# Reshaping an antibody against ribosomal protein bS6

Our target is bS6, a protein of the small ribosomal subunit of Tropheryma whipplei. The site spans a helix, the neighboring strands and both ends of the chain, with hydrophobic patches among charged side chains.

The target sequence: MLGSPLREYELLVSLGSEFEPEAESRVRSLFTPVEPEGVTVKHLDVLGIRKFAYEIKGRNDGVCVVVRFLANAGSIAEIGRQMRLTEDVIRTKLLRVGRK

The starting antibody Fv: VH: EVQLVESGPALVKPTQTLTLTCSFSGFSLSTTGVGVSWIRQPPGKALEWLALILSTSKGDYITYSSSLKTRLTISKDTSKSQVVLTMTNMDPVDTATYYCARFILDDELDSFNFDLWGRGTLVTVSS VL: QPVLTQPPSASGTPGQRVTISCSGSSSIIRNNSVSWYQQVPGTAPKLLIYGDDQRASGVPDRFSGSKSATSASLAISGLQSEDEADYYCAALEDRLTLIVVFGGGTKLTVL

Predicted starting complex, target first:
Amino acid sequence: MLGSPLREYELLVSLGSEFEPEAESRVRSLFTPVEPEGVTVKHLDVLGIRKFAYEIKGRNDGVCVVVRFLANAGSIAEIGRQMRLTEDVIRTKLLRVGRK
Amino acid sequence: EVQLVESGPALVKPTQTLTLTCSFSGFSLSTTGVGVSWIRQPPGKALEWLALILSTSKGDYITYSSSLKTRLTISKDTSKSQVVLTMTNMDPVDTATYYCARFILDDELDSFNFDLWGRGTLVTVSS
Amino acid sequence: QPVLTQPPSASGTPGQRVTISCSGSSSIIRNNSVSWYQQVPGTAPKLLIYGDDQRASGVPDRFSGSKSATSASLAISGLQSEDEADYYCAALEDRLTLIVVFGGGTKLTVL
Repeated sequence: MLGSPLREYELLVSLGSEFEPEAESRVRSLFTPVEPEGVTVKHLDVLGIRKFAYEIKGRNDGVCVVVRFLANAGSIAEIGRQMRLTEDVIRTKLLRVGRK
Repeated sequence: EVQLVESGPALVKPTQTLTLTCSFSGFSLSTTGVGVSWIRQPPGKALEWLALILSTSKGDYITYSSSLKTRLTISKDTSKSQVVLTMTNMDPVDTATYYCARFILDDELDSFNFDLWGRGTLVTVSS
Repeated sequence: QPVLTQPPSASGTPGQRVTISCSGSSSIIRNNSVSWYQQVPGTAPKLLIYGDDQRASGVPDRFSGSKSATSASLAISGLQSEDEADYYCAALEDRLTLIVVFGGGTKLTVL
């Protein structure tokens, strides 16, 4: 826990529907590389397949996962980098919990 | 001294590929949370962000302007302390001053900024 | 519809206080920090404010930043003729993708 402050975030991730059987493990794998940096997953909830309001990357649905976790700014950037290394992710939305 | 300097052609023809080099000194791109962006400004117009290359704990994070991403490639050459931008299929509307700037990801403030800018290089795309 | 909206111009007389706004969605302005840049004509931009309200090194304390849920403000008190410049706000569109957006800029005239 030396150095950078940790803050709570909520991440919504949509994966291709073909990944539903492994959705939890695939999303957790995005966080594994940053756990030594102090990132802690507090809650991960697989919401299941959801239809999008509009087509995204040629898709009309995806399996949606919500993650609550603690991280610092550098670890968020590394999670982003990990997502770019796979083609699983259709969309994401990241919010900082409690930001005024 | 910490600085960045842009270099590249002053004039390109339509459809040509532009290659711009940002030469920097006084800092390292291997430091986590430090990166370089390219930003352009057409004459008399607003700043437009183009690309970022950022060092993260496990590698380099690269991201592009959504509208221009198919035309842009950013890379670094650590042995030369340089960042290179390539932009394909140049058009007269791409005439602008091109800046490179140091991107700082600030953990203490959960923020970013461009704390150091090159002086810019004007690129004119002829008809 | 621009992502960050600034008034195209602002003006004031020496000694006055002037504010320049930067409006956007709460998903950007509230969730991500704002930085401000000064560009004197013919020169490169220069960092003024980062982290919503922190002055960069060498920036006079008459420059200040503030933020609400959907708007950031740059305030310049004790306006001087040398403050005549273009002013830009910037923010991340999304904290994860690190896509940067600039406002359209505000031309400040000192009368």

Every structure and outcome here comes from computation, and no affinity has been measured. Numbering runs sequentially along each chain. Antibody residues are marked heavy or light, and all others belong to the target. Each variant is compared with the parent sequence, meaning the best design so far.

## 1. Heavy Tyr61→Ile/Leu105→Asn

We begin on the helix. Heavy Tyr61, in CDR-H2, lies against Gly80, Arg81 and Arg84 and hydrogen-bonds to Arg84, while heavy Leu105, in CDR-H3, rests on Ala73.

This variant is predicted to bind worse. The isoleucine meets Ala77 and Arg81 but misses Arg84, and the asparagine only grazes Ala73. Lost packing is a plausible cause, though we cannot divide the blame.

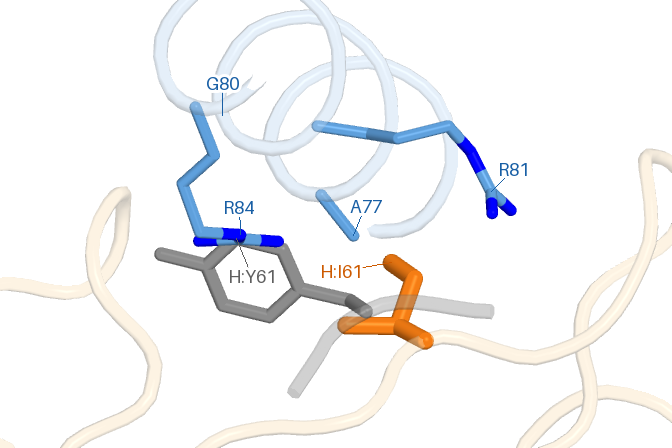
Heavy Tyr61→Ile beside Ala77, Gly80, Arg81 and Arg84, with the old side chain gray, the new one orange and target residues blue. Here and below, any dashes link polar atoms that lie close in one sampled model; the text counts only contacts that most of the models share.

## 2. Heavy Lys58→Asp

Heavy Lys58, in CDR-H2, leans on Pro33 and Glu78, and its backbone hydrogen-bonds to Glu78 and Arg81.

With aspartate, the design comes out far behind in the prediction, and no reliable binding arrangement emerges. A negative charge so near Glu78 may be repelled.

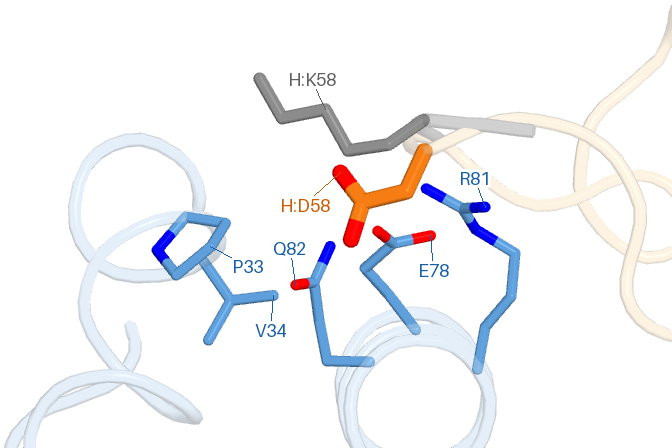
Heavy Lys58→Asp, overlaid on the parent's pose, near Pro33, Glu78 and Arg81.

## 3. Heavy Lys58→Gly

Now take the same lysine, with its packing on Pro33 and Glu78, and remove the side chain altogether.

The variant comes out ahead in the prediction and becomes the parent sequence. Backbone bonds to Glu78 and Arg81 survive, although heavy Tyr61 loses its bond to Arg84. The backbone seems to be what matters here, and glycine may let the loop turn more comfortably.

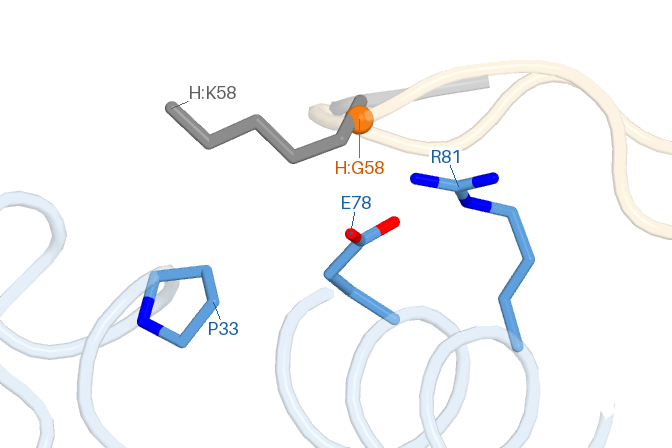
Heavy Lys58→Gly with Pro33, Glu78 and Arg81.

## 4. Heavy Leu54→Asp/Gly58→Val

Staying in CDR-H2, heavy Leu54 just brushes Ala77, and heavy Gly58 makes those backbone bonds to the helix.

The pair is predicted to bind far worse, with no dependable placement on the target. Branched valine could strain the turn, or aspartate could be poorly solvated beside the helix.

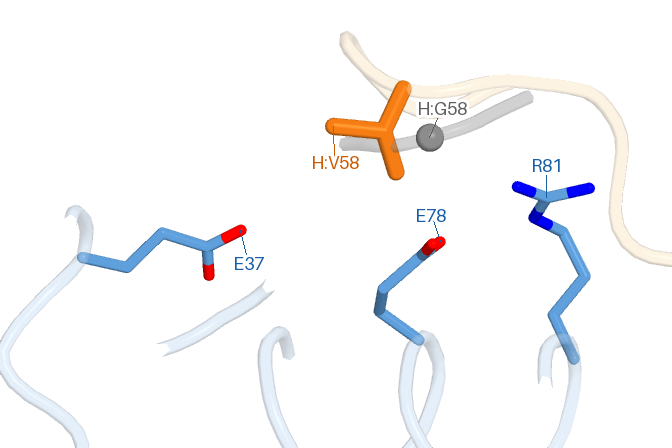
Heavy Gly58→Val, overlaid on the parent's pose, near Glu37, Glu78 and Arg81.

## 5. Heavy Asp107→His / light Asn31→Trp

Heavy Asp107, in CDR-H3, contacts Ser4, Arg7 and Asn72 and hydrogen-bonds to the backbone of Ala73 and Gly74. Light Asn31, in CDR-L1, sits against the target's Leu95.

This design falls far behind in the prediction, and its pose is uncertain. Either ring might be too bulky for a place held by a small polar group.

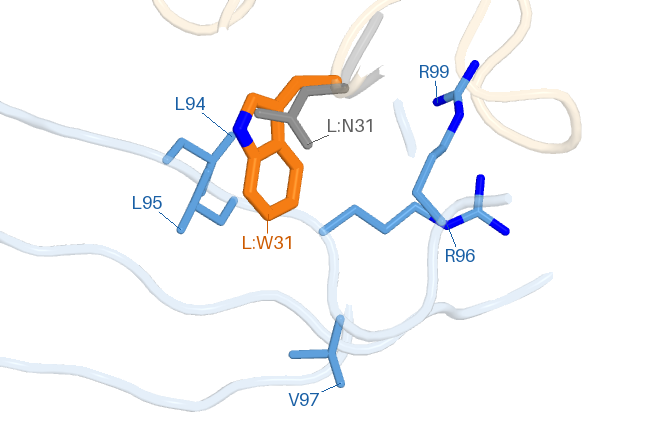
Light Asn31→Trp, overlaid on the parent's pose, near the target's Leu95, Arg96 and Arg99.

## 6. Heavy Gly59→Leu / light Leu98→Ile

Both residues have only glancing contacts: heavy Gly59, in CDR-H2, with Glu78 and Arg81, and light Leu98, in CDR-L3, with Ala77.

Predicted binding is much worse, and no convincing complex forms. Such faint contacts do not explain this. The loop may need glycine's flexibility, but neither replacement is tested alone.

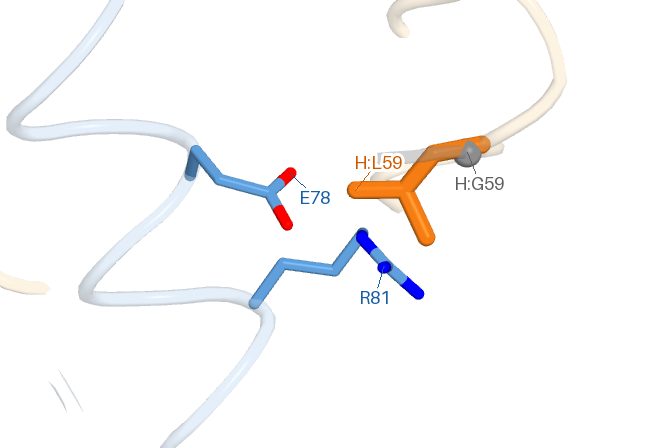
Heavy Gly59→Leu, overlaid on the parent's pose, near Glu78 and Arg81.

## 7. Heavy Asp60→Asn/Asp110→Ala

Heavy Asp60, in CDR-H2, scarcely reaches Arg81. Heavy Asp110, in CDR-H3, packs against Arg7, hydrogen-bonds to Tyr9 and forms salt bridges with Arg96 and Arg99.

The variant comes out behind in the prediction. The asparagine remains peripheral, while the alanine keeps only the Arg7 packing. Removing an acid from this basic patch is the likelier cause.

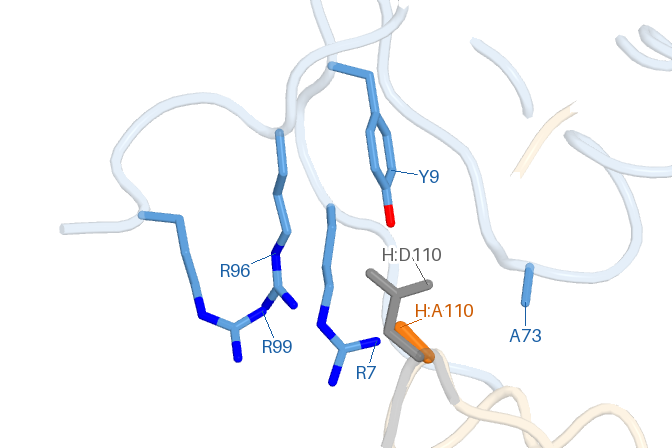
Heavy Asp110→Ala among Arg7, Tyr9, Arg96 and Arg99.

## 8. Light Asn31→Asp

Here light Asn31, which rests on the target's Leu95, acquires a negative charge.

The prediction is essentially level, so we keep the parent sequence. The aspartate's backbone hydrogen-bonds to Arg99, but no salt bridge appears, which may be why the charge earns nothing.

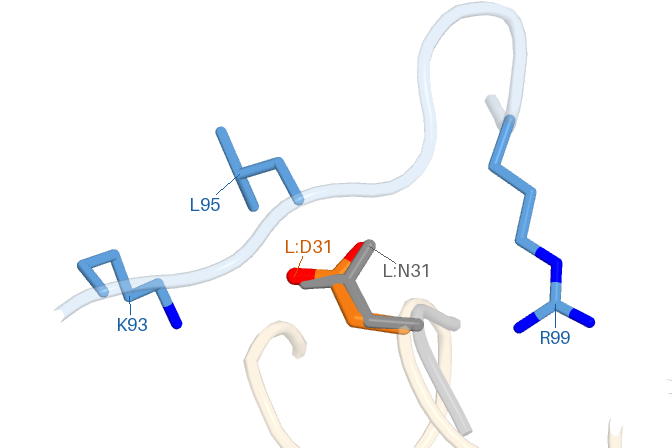
Light Asn31→Asp near the target's Lys93, Leu95 and Arg99.

## 9. Heavy Ser57→Asn

Back in CDR-H2, heavy Ser57 makes a hydrogen bond to Glu37.

Asparagine is predicted to bind worse. It keeps that bond and adds packing on Glu37, while neighboring heavy Thr56 stops packing on Glu78. The loop may shift unfavorably, but the contacts give no clear explanation.

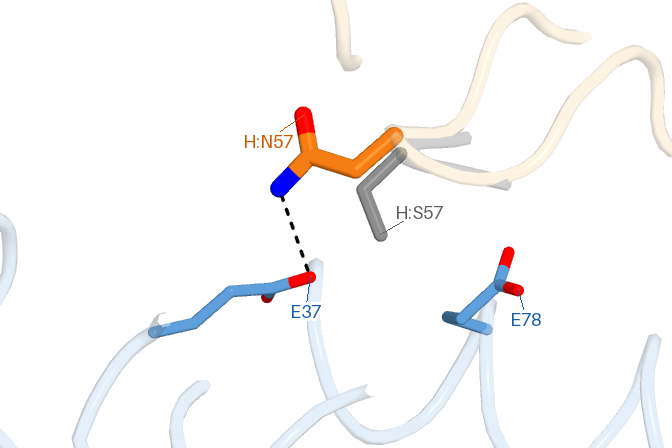
Heavy Ser57→Asn beside Glu37 and Glu78.

## 10. Heavy Leu54→Val / light Arg30→Gly

Heavy Leu54 skims Ala77, and light Arg30, in CDR-L1, hovers at the edge of Arg99 and Lys100.

Together these replacements come out ahead in the prediction, and both are carried forward. Neither new residue makes much contact, but light Leu96 in CDR-L3 gains packing on Ile76 and Gly80. Removing a positive charge near the basic tail may help, as may trimming the leucine; we cannot separate them.

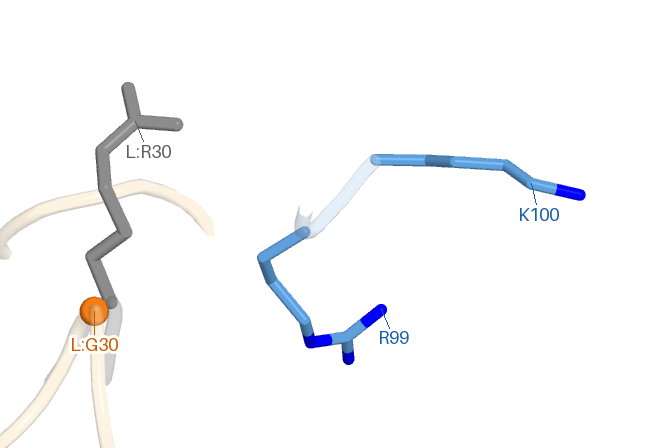
Light Arg30→Gly near Arg99 and Lys100.

## 11. Heavy Asp110→Asn

In the current parent sequence, heavy Asp110 touches Arg7, hydrogen-bonds to Tyr9 and pairs with Arg96. Asparagine offers nearly the same shape without the charge.

It is predicted to bind far worse, and the antibody finds no settled position. This single replacement suggests that the carboxylate matters among these arginines.

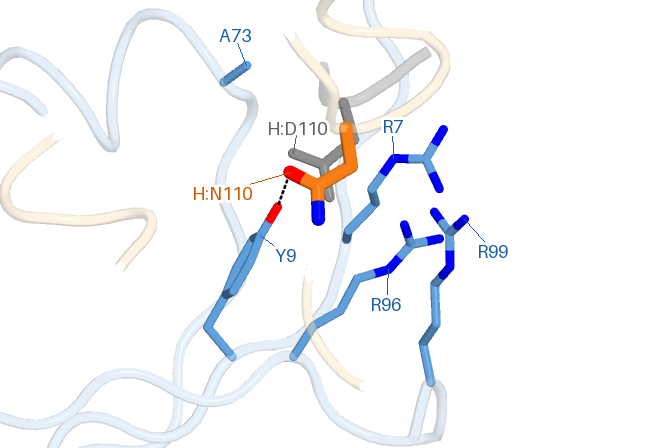
Heavy Asp110→Asn among Arg7, Tyr9, Arg96 and Arg99.

## 12. Heavy Gly58→Val

This time valine alone replaces heavy Gly58, whose backbone bonds to Glu78 and Arg81.

The variant lands far behind in the prediction, without a trustworthy pose. Valine by itself could therefore account for variant 4, perhaps because it restricts the backbone angles this turn needs.

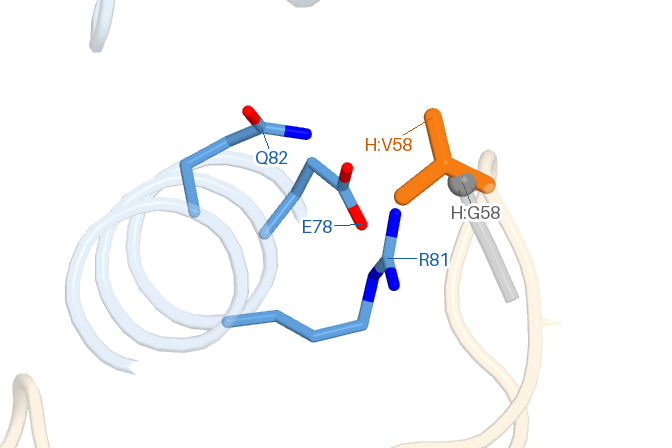
Heavy Gly58→Val, overlaid on the parent's pose, near Glu78, Arg81 and Gln82.

## 13. Heavy Gly58→Lys

What if heavy Gly58, which holds the helix only through its backbone, reverts to the original lysine?

The design is predicted to bind much worse. Lysine keeps the backbone bonds and regains packing on Pro33 and Glu78, while light Leu96 loses Ile76. The contacts hardly explain so large a drop, but glycine's freedom again seems more valuable than a side chain.

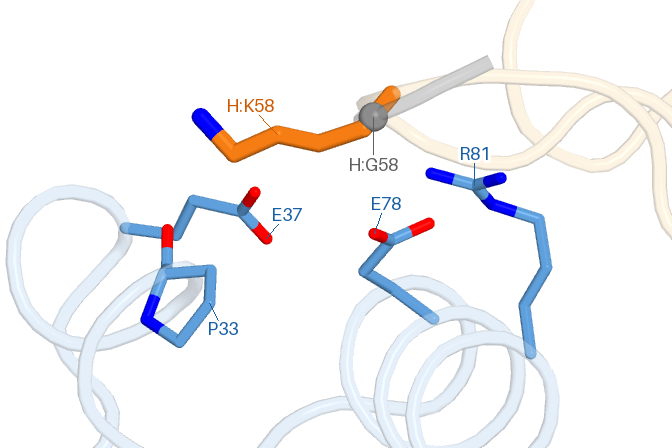
Heavy Gly58→Lys with Pro33, Glu37, Glu78 and Arg81.

## 14. Light Arg95→Leu

Light Arg95, in CDR-L3, hydrogen-bonds to Tyr9 and lies against the target's Leu94.

Leucine is predicted to bind better, giving us a new parent sequence. It nestles against Tyr9, Ala73 and Ile76. Meanwhile, heavy Asp110 switches its salt bridge from Arg96 to Arg7 and gains contacts with Asn72 and Ala73. This largely hydrophobic patch, flanked by arginines, probably suits a nonpolar group better than another positive charge.

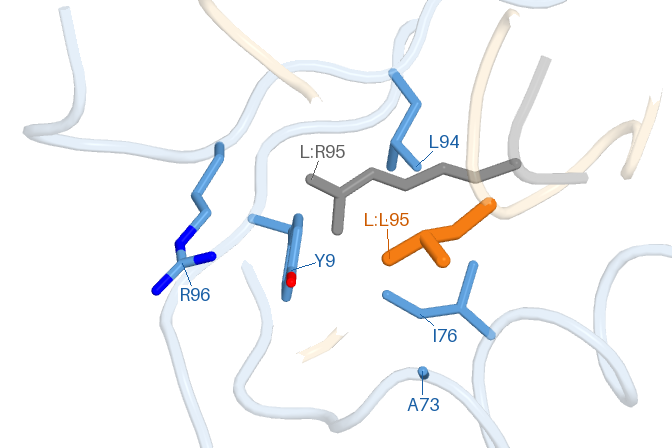
Light Arg95→Leu with the target's Tyr9, Ala73, Ile76, Leu94 and Arg96.

## 15. Heavy Asp110→Glu / light Leu95→Ile

These are two conservative replacements. Heavy Asp110 engages Arg7, Tyr9, Asn72 and Ala73, and light Leu95 covers Tyr9, Ala73 and Ile76.

In the prediction, the pair comes out far behind. Glutamate forms salt bridges with Arg7, Arg96 and Arg99 but leaves Asn72 and Ala73, and isoleucine loses Tyr9. Close fit may count for more than added charge pairs, although either replacement could be responsible.

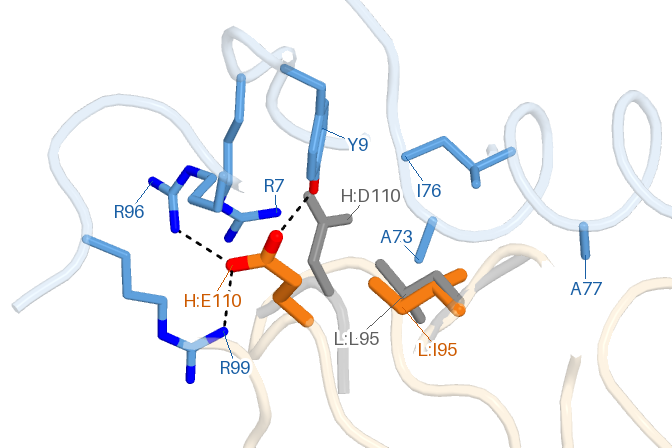
Heavy Asp110→Glu and light Leu95→Ile with Arg7, Tyr9, Ala73, Ile76, Arg96 and Arg99.

## 16. Heavy Ser57→Glu/Asp110→Ala

Heavy Ser57 bonds to Glu37, while heavy Asp110 pairs with Arg7 and bonds to Tyr9 and the Ala73 backbone.

This combination is predicted to bind far worse and yields no credible docking. There are two possible reasons: glutamate brings like charge toward Glu37, and alanine cannot make the aspartate's polar contacts.

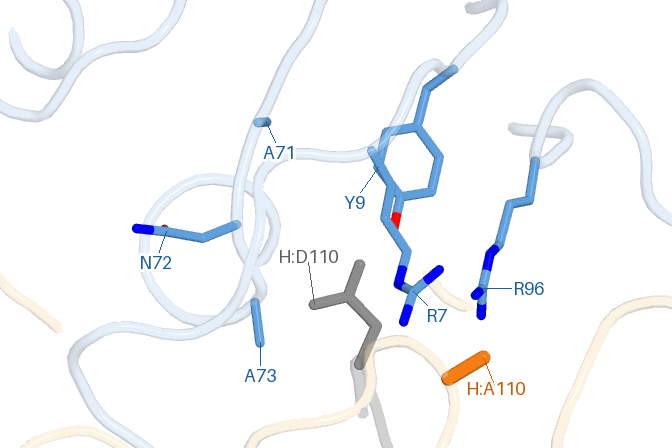
Heavy Asp110→Ala near Arg7, Tyr9, Asn72, Ala73 and Arg96.

## 17. Heavy Ser57→Arg

Now heavy Ser57, the hydrogen-bond partner of Glu37, becomes long and positively charged.

Predicted binding stays about the same, and the parent sequence stands. Arginine forms a salt bridge with Glu37, packs on Glu37 and Glu78, and bonds to the Pro33 backbone. The cost of desolvating and ordering it may cancel those gains.

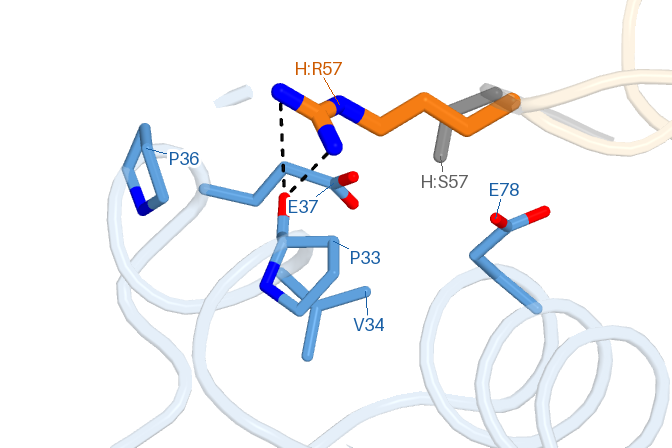
Heavy Ser57→Arg beside Pro33, Glu37 and Glu78.

## 18. Heavy Asp107→Ser

Heavy Asp107 now lies against Asn72 and hydrogen-bonds to the Gly74 backbone.

Serine draws level in the prediction and is not adopted. It preserves both contacts, suggesting that a small hydrogen-bonding group is enough here, even without a charge.

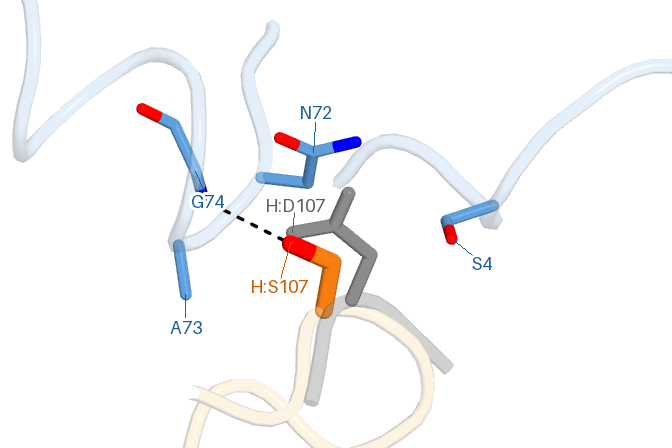
Heavy Asp107→Ser with Ser4, Asn72, Ala73 and Gly74.

## What this target wants from a binder

The best design is variant 14, which carries heavy Leu54→Val/Lys58→Gly and light Arg30→Gly/Arg95→Leu. It is predicted to bind far better than the starting antibody, with a confidently modelled interface.

Its sequence: VH: EVQLVESGPALVKPTQTLTLTCSFSGFSLSTTGVGVSWIRQPPGKALEWLALIVSTSGGDYITYSSSLKTRLTISKDTSKSQVVLTMTNMDPVDTATYYCARFILDDELDSFNFDLWGRGTLVTVSS VL: QPVLTQPPSASGTPGQRVTISCSGSSSIIGNNSVSWYQQVPGTAPKLLIYGDDQRASGVPDRFSGSKSATSASLAISGLQSEDEADYYCAALEDLLTLIVVFGGGTKLTVL

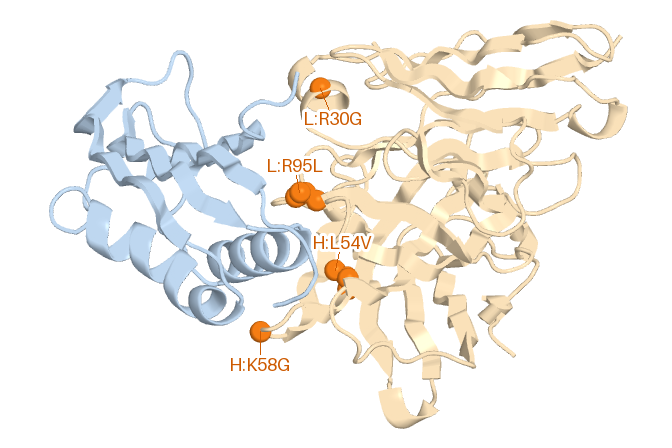
The final complex, with the target pale blue, the antibody pale orange and side chains that differ from the start as orange spheres.

Along the helix, the predictions favor glycine at heavy 58, bonding through its backbone to Glu78 and Arg81. Heavy Thr56 and Tyr61 pack on the same helix, and heavy 57 reaches Glu37 about equally well with serine or arginine.

Between helix and strands, they favor leucine at light 95, against Tyr9, Ala73 and Ile76, with light Leu96 extending the hydrophobic contact. Heavy 110 does best as aspartate, engaging Arg7 and Tyr9, while heavy 107 accepts aspartate or serine.

They argue against aspartate, valine or lysine at heavy 58, asparagine at heavy 57, and losing the charge at heavy 110. Less certainly, they discourage bulk at heavy 59 and positive charge facing the basic tail. Extra salt bridges alone do not ensure better predicted binding on this surface.